A phenylalanine on one of the target's helices lies at the heart of this site, among other aromatic and aliphatic side chains. The target is a DUF1847 domain-containing protein from Bacillota, possibly one domain of it, and the binder is a 64-residue minibinder with two helices joined by a loop. None of these binders has been made or assayed, so every structure and outcome is a prediction.

Target sequence: MKCAYCALKMECSKKGRDCHGGTLELPEYKKPEVRPFVTYSAFLQHVYGNNLTRLQELIFIGLMMGHKQLGLVYCAGLHREGQLMIEALSPYFDVKAVCCGHCRAPGGDFQIDHHRKFDLYARDDCKMVDALNATDSPMHVSIGLCIEQDVLFNQYSQVPVTNFAVADWVLGHHPLSVVNTVYQKQKYL

Starting binder: DSEDEEELKKLKKEMVEVMQEVPELIMEEEEDGEPSEEVKEKFEEAMEIMKEMTAVPERIRRRR

Predicted starting complex, target first:
Amino acid sequence: MKCAYCALKMECSKKGRDCHGGTLELPEYKKPEVRPFVTYSAFLQHVYGNNLTRLQELIFIGLMMGHKQLGLVYCAGLHREGQLMIEALSPYFDVKAVCCGHCRAPGGDFQIDHHRKFDLYARDDCKMVDALNATDSPMHVSIGLCIEQDVLFNQYSQVPVTNFAVADWVLGHHPLSVVNTVYQKQKYL
Amino acid sequence: DSEDEEELKKLKKEMVEVMQEVPELIMEEEEDGEPSEEVKEKFEEAMEIMKEMTAVPERIRRRR
Repeated sequence: MKCAYCALKMECSKKGRDCHGGTLELPEYKKPEVRPFVTYSAFLQHVYGNNLTRLQELIFIGLMMGHKQLGLVYCAGLHREGQLMIEALSPYFDVKAVCCGHCRAPGGDFQIDHHRKFDLYARDDCKMVDALNATDSPMHVSIGLCIEQDVLFNQYSQVPVTNFAVADWVLGHHPLSVVNTVYQKQKYL
Repeated sequence: DSEDEEELKKLKKEMVEVMQEVPELIMEEEEDGEPSEEVKEKFEEAMEIMKEMTAVPERIRRRR
């Protein structure tokens, strides 16, 4: 709530101070399945800073974790980009890829309860998540899912997910750019 | 051609070997979180291998 306008903003980033007075513990970061991931990521950040692409980060982290497979879901509208990503990752991993359209069921006029948003694709199509959950992949990557599939994929994946891109056809899959300039704010907000 | 395919296979093997050595080095050096020169050299080697793999001709890419 207050972090964006916090008067002490330099304390947590520069000195590592816990704004709860040092009473907060993070026992989940000491777990054997989490600590290597956090440690390797910290070393990458120390060596490279902001000089790695996310693709480079995925490859380095996956190899350091000993991963042999990688789950991948991509938007049907980004089929070519999905192919290019598979080609880029396949030298390092056995890529288990599924298209979001592959798992799509016919929606029809499906009525849910009185006040819920009607969402034909999300209700009728869990097969993309189920297909990836059935693999031995220890991590899944999503590329350009629409907002409801993105939310449900992240919610129902049985392994960690990283969202490589999200669908924003107005802003070339870079939705954050909407707030970066006066021009984009005036046009799209 | 077959020379490019053999080069890519060799680079892939080298990349996996380099990146699987790093975890053992990091776990031995994690007391203060500062990476040793050896860890930094392994990351630099991995980056060079990745650049070489990217430079291999596109027709090998189409065979995958």

That phenylalanine is target Phe60, which the starting binder covers with Met15, Met19, Ala46, Met47 and Met50. Each trial is made from the best design so far, called the reference, and compared with it. All changes are to the binder.

Trial 1 is Pro23Gly, in the first helix, where the proline rests against target Tyr40 and Met64. The variant outperforms the starting design in silico and becomes the reference. The Gly23 backbone hydrogen-bonds to target Tyr40, while binder Met27 gains contact with target Thr39 and binder Glu44 hydrogen-bonds to target Tyr48. A few contacts are lost, including binder Val22 with target Met64. Removing the ring probably lets the helix settle closer to the tyrosine.

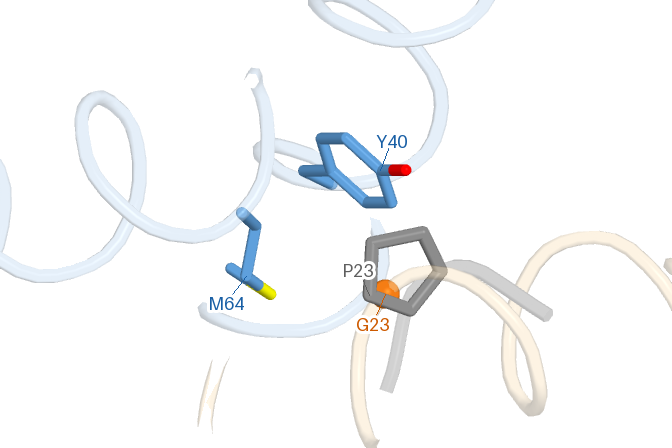
Pro23Gly beside target Tyr40 and Met64, with the old side chain in gray, the new one in orange and target residues in blue. In every panel, a dashed line is a polar contact in that particular model; the text follows the consensus of the predictions, so the two can differ.

Trial 2 makes Met27Tyr, one helical turn along, where the methionine lies against target Arg35, Pro36, Thr39 and Tyr40. It ranks far lower and is dropped. No reliable bound arrangement is predicted, so there are no new contacts to read. A flexible methionine may fit among these residues in a way that a broad, rigid ring cannot.

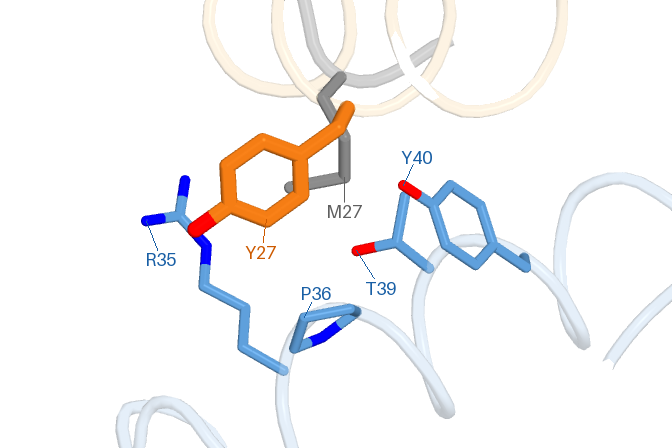
Met27Tyr with target Arg35, Pro36, Thr39 and Tyr40.

Trial 3 reverses a charge near the end of the second helix with Arg61Glu. In the reference, this arginine sits close to the like charge of target Arg80. The score is essentially unchanged, and Arg61 stays. The glutamate finds no lasting partner. Any relief from repulsion may be offset by the nearby acidic target Glu87, or this edge may simply matter little.

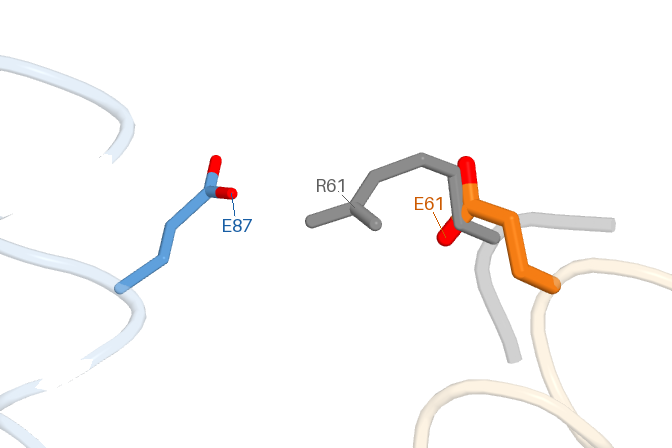
Arg61Glu with target Glu87.

Trial 4, Glu44Trp, replaces the second-helix glutamate that hydrogen-bonds to target Tyr48. The result is inferior by the score and is not kept. The tryptophan only grazes Tyr48, so the likely cost is a polar contact surrendered with little packing in return.

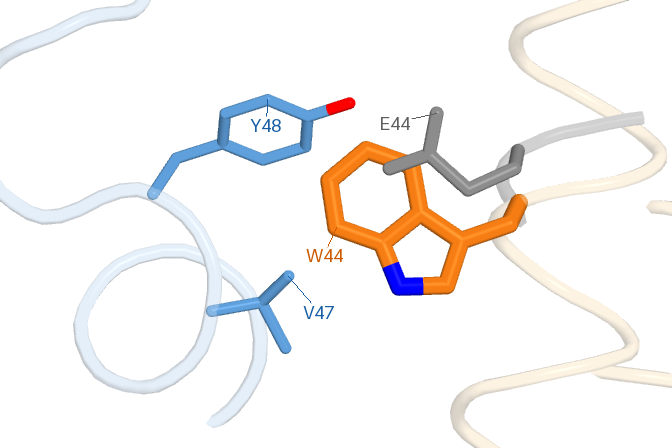
Glu44Trp with target Val47 and Tyr48.

Trial 5 combines Met27Tyr + Phe43Gln + Glu44His + Met53Gln. Met27 and Glu44 have the partners just described, binder Phe43 touches target Phe43, Leu44, Tyr48 and Phe60, and binder Met53 covers target Pro91 and Tyr92. This design underperforms by a wide margin and is discarded. The complex cannot be modelled with confidence. Polar glutamines seem poorly suited to these hydrophobic patches, but Met27Tyr alone has the same effect, so the other changes cannot be judged.

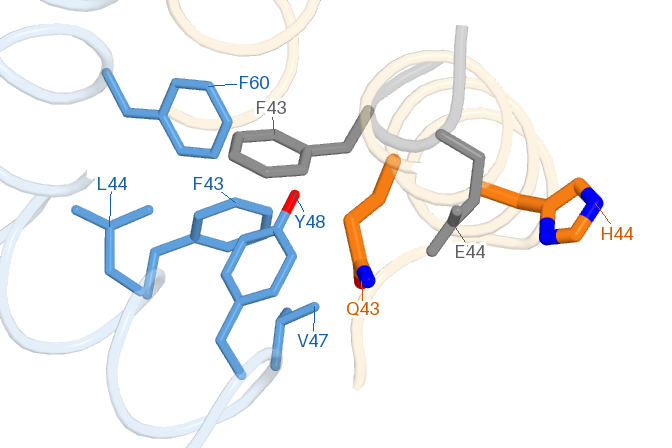
Phe43Gln and Glu44His with target Phe43, Leu44, Val47, Tyr48 and Phe60.

Trial 6 is Ala46Gly, in the second helix, where the alanine has by now no consistent contact with the target. The variant is superior by the score and takes over as the reference. Gly46 just brushes target Phe60, and binder Met47 picks up target Tyr48. Glycine usually destabilizes a helix, but losing the methyl group may allow a closer approach here. The contacts explain the gain only weakly.

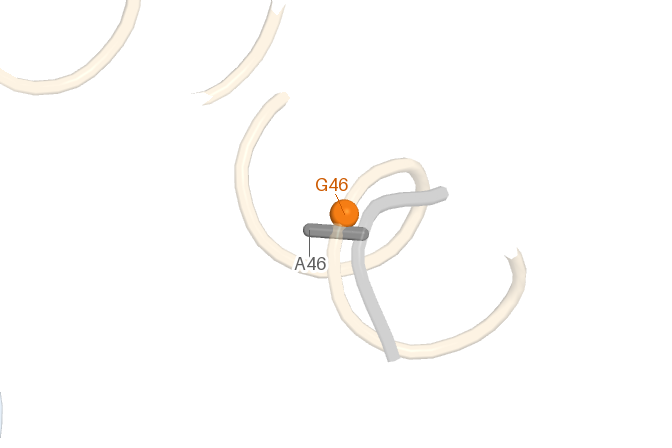
Ala46Gly, with no target residue near enough to be drawn.

Trial 7 brings Glu24Lys + Glu30Ala + Asp32Ser + Pro57Ala. The first two are in the first helix, the third in the loop and the fourth in the second helix, and none of the old residues holds a steady target contact. The design ranks higher, and all four changes are carried forward. Ala30 lightly touches target Arg35 and Thr39, while the other three stay unengaged. Binder Ile26 gains target Thr39, and binder Met47 loses target Tyr48. Reduced negative charge or a more regular helix without the proline could help, but no single change can be credited.

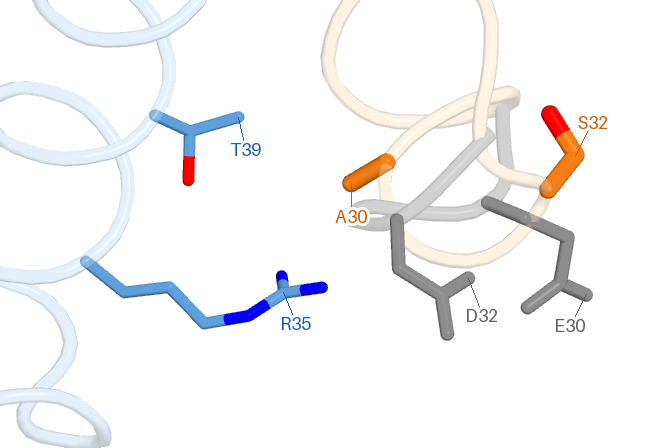
Glu30Ala and Asp32Ser with target Arg35 and Thr39.

Trial 8 applies Met19Ile + Ile26Leu + Phe43Tyr + Met53Gln. Binder Met19 sits on target Phe60, Leu63 and Met64, and binder Ile26 on target Thr39, Tyr40 and Phe43. Binder Phe43 and Met53 occupy the same patches as before. By the score the combination is greatly inferior, and it is set aside. No dependable binding mode emerges. Altering shape or polarity at several packed positions probably spoils the fit, though the share of each change is unknown.

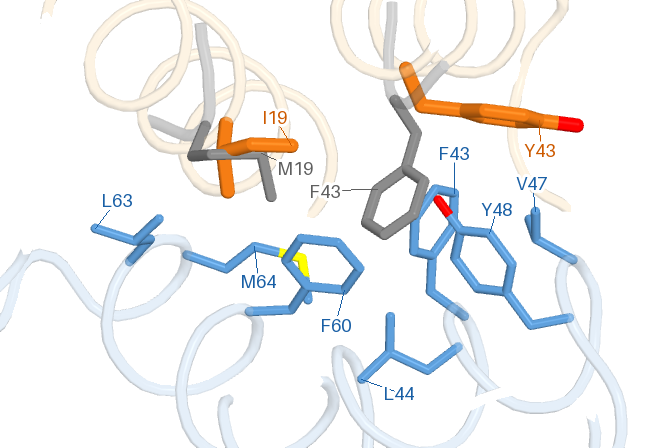
Phe43Tyr and Met19Ile with target Phe43, Leu44, Val47, Tyr48, Phe60, Leu63 and Met64.

Trial 9, Glu29Gln, neutralizes a first-helix residue that has no regular partner on the target. It ranks about level with the reference, which stands. The glutamine is equally unengaged, and binder Pro35 loses contact with target Val47 at no evident cost. Removing this one negative charge appears to offer nothing.

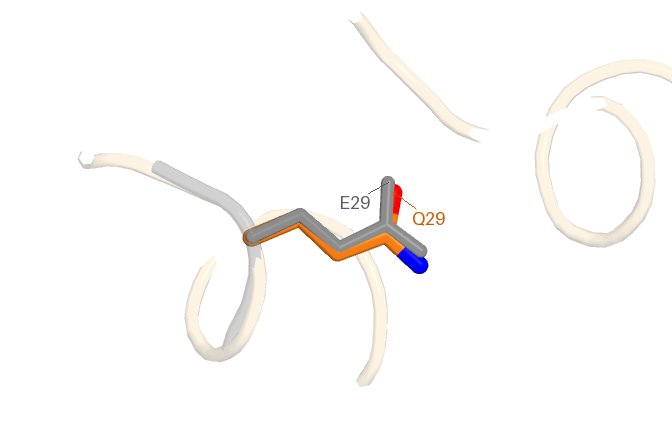
Glu29Gln, with no target residue close enough to show.

Trial 10 tests Arg63Ala at the tail of the second helix, where the arginine makes no sustained target contact. Performance in silico is much the same, and the change is not adopted. Alanine also stays clear of the target, consistent with a position outside the interface.

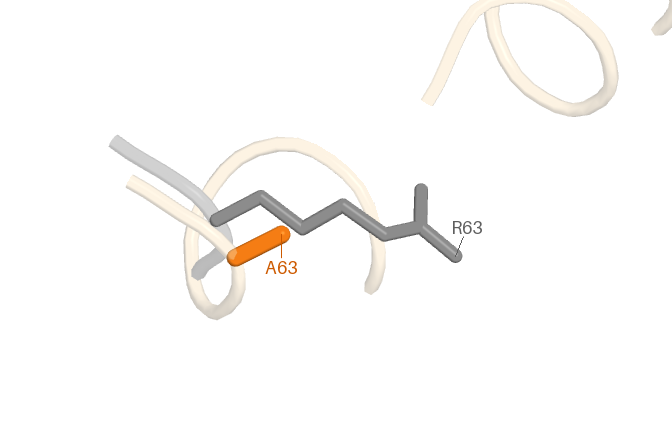
Arg63Ala, with no target residue within drawing range.

Trial 11 shortens a loop side chain with Glu31Asp, where the glutamate only skims target Arg35. The two designs are comparable by the score, so Glu31 remains. The aspartate does form a salt bridge with Arg35. Such a pair at the rim probably earns little, because water already solvates both charges well.

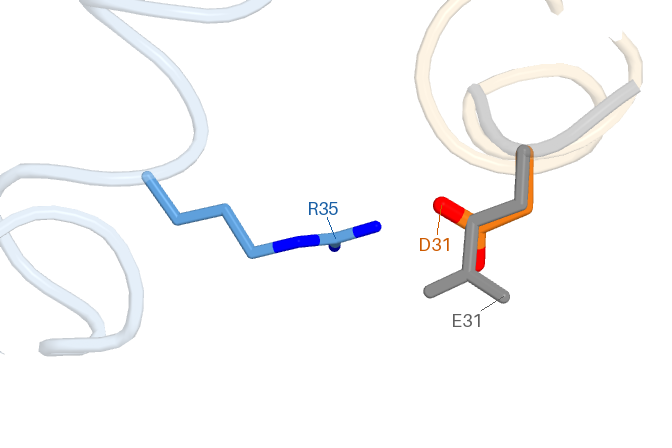
Glu31Asp with target Arg35.

Trial 12 is Lys12Arg, in the first helix, where the lysine makes glancing contact with target Pro91 and Tyr92. The ranking hardly moves, and the reference keeps its lysine. Arginine lies against Pro91 and hydrogen-bonds to its backbone. The cost of ordering a long, flexible side chain may cancel that gain.

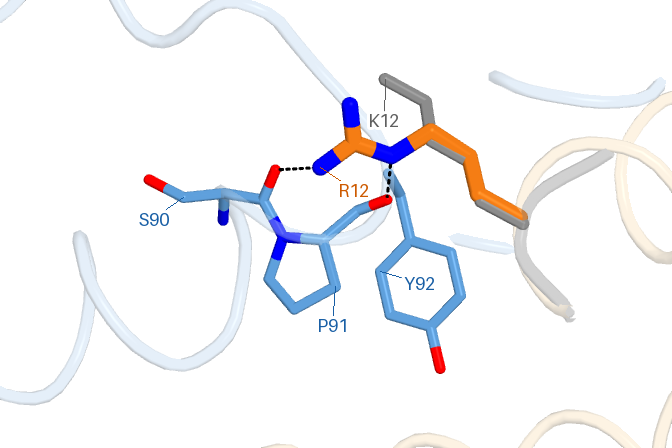
Lys12Arg with target Ser90, Pro91 and Tyr92.

Trial 13 makes Gly23Leu, where the glycine backbone hydrogen-bonds to target Tyr40. The variant falls far below the reference in rank and is rejected. Leucine contacts Tyr40, but the hydrogen bond disappears, binder Ile26 and Met27 both lose that tyrosine, and binder Met15 loses target Tyr92. The side chain seems to wedge the helix away. Since proline also ranks below glycine, the simplest inference is that this spot has little room.

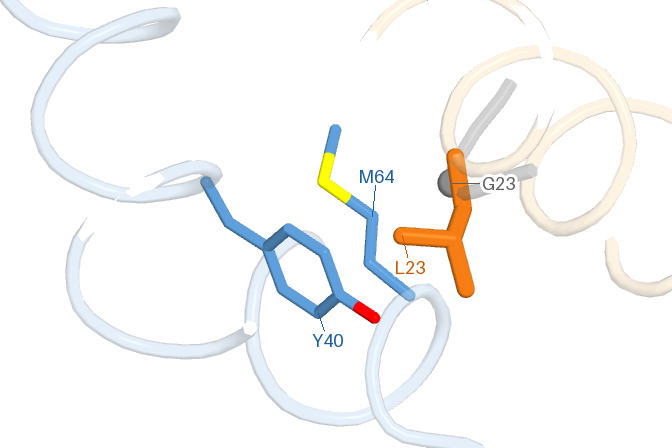
Gly23Leu with target Tyr40 and Met64.

Trial 14, Phe43Leu, replaces the binder ring that lies against target Phe43, Leu44, Tyr48 and Phe60. It scores on a par with the reference, and the phenylalanine is retained. Leucine keeps the last three partners, adds target Val47 and makes a backbone hydrogen bond to Tyr48. Other contacts shift both ways: binder Met47 regains Tyr48, for example, while binder Glu34 loses its hydrogen bond to target His46. The position seems to accept a sizeable hydrophobic group without needing an aromatic one.

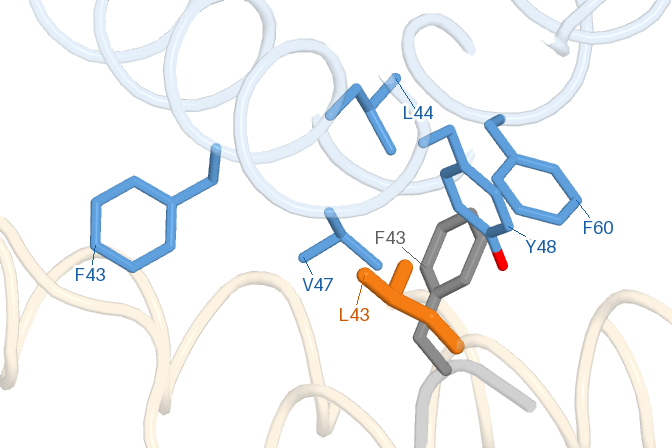
Phe43Leu with target Phe43, Leu44, Val47, Tyr48 and Phe60.

Trial 15 joins Lys12Arg + Ile26Val + Phe43Tyr + Glu45Arg. Binder Lys12, Ile26 and Phe43 have the contacts given above, and Glu45 in the second helix has no steady partner. The design underperforms in silico and is not taken forward. Arg12 again bonds to the backbone of target Pro91, and Arg45 stays free. Val26 no longer reaches target Thr39, and Tyr43 touches target Phe43 and Val47 but not Leu44, Tyr48 or Phe60. As Lys12Arg is neutral alone, poorer packing at positions 26 and 43 is a plausible cause, though neither is isolated.

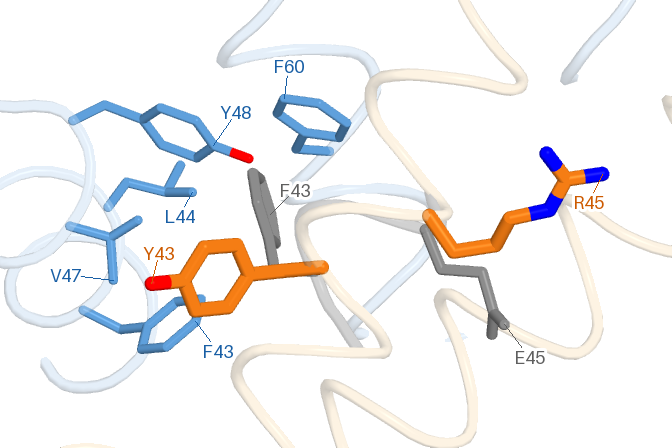
Phe43Tyr and Glu45Arg with target Phe43, Leu44, Val47, Tyr48 and Phe60.

The best design overall is that of trial 7, carrying Pro23Gly + Glu24Lys + Glu30Ala + Asp32Ser + Ala46Gly + Pro57Ala. It ranks far higher than the start, and its interface is predicted with confidence.

Final binder: DSEDEEELKKLKKEMVEVMQEVGKLIMEEAESGEPSEEVKEKFEEGMEIMKEMTAVAERIRRRR

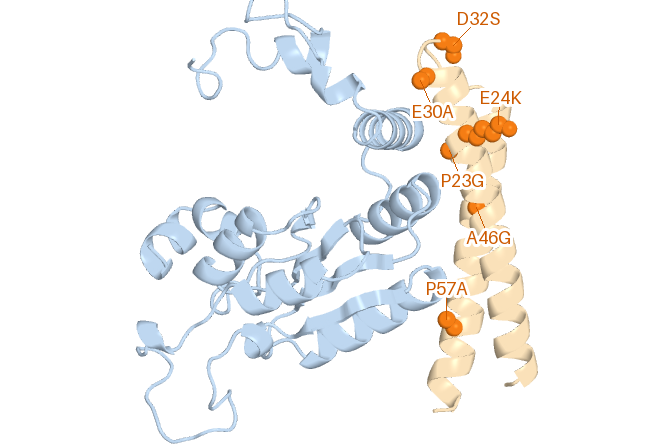
The whole final complex, with the target in pale blue, the binder in pale orange and the side chains that differ from the start as orange spheres.

For this target, the predictions favor a close-fitting hydrophobic face. Binder methionines 15, 19, 47 and 50 gather around target Phe60 and its neighbours, and Met53 covers target Pro91 and Tyr92, although none of these is tested alone. Around target Tyr40, the preferred pattern is glycine at binder position 23, flanked by Ile26 and a flexible Met27. Glycine is also favored over alanine at 46. Position 43 takes phenylalanine or leucine, and Glu44 supplies a hydrogen bond to target Tyr48.

The predictions argue against bulk at binder position 23, tyrosine at 27, tryptophan at 44 and, less certainly, polar groups at 43 and 53. Added salt bridges or hydrogen bonds at the rim bring no clear gain in predicted binding.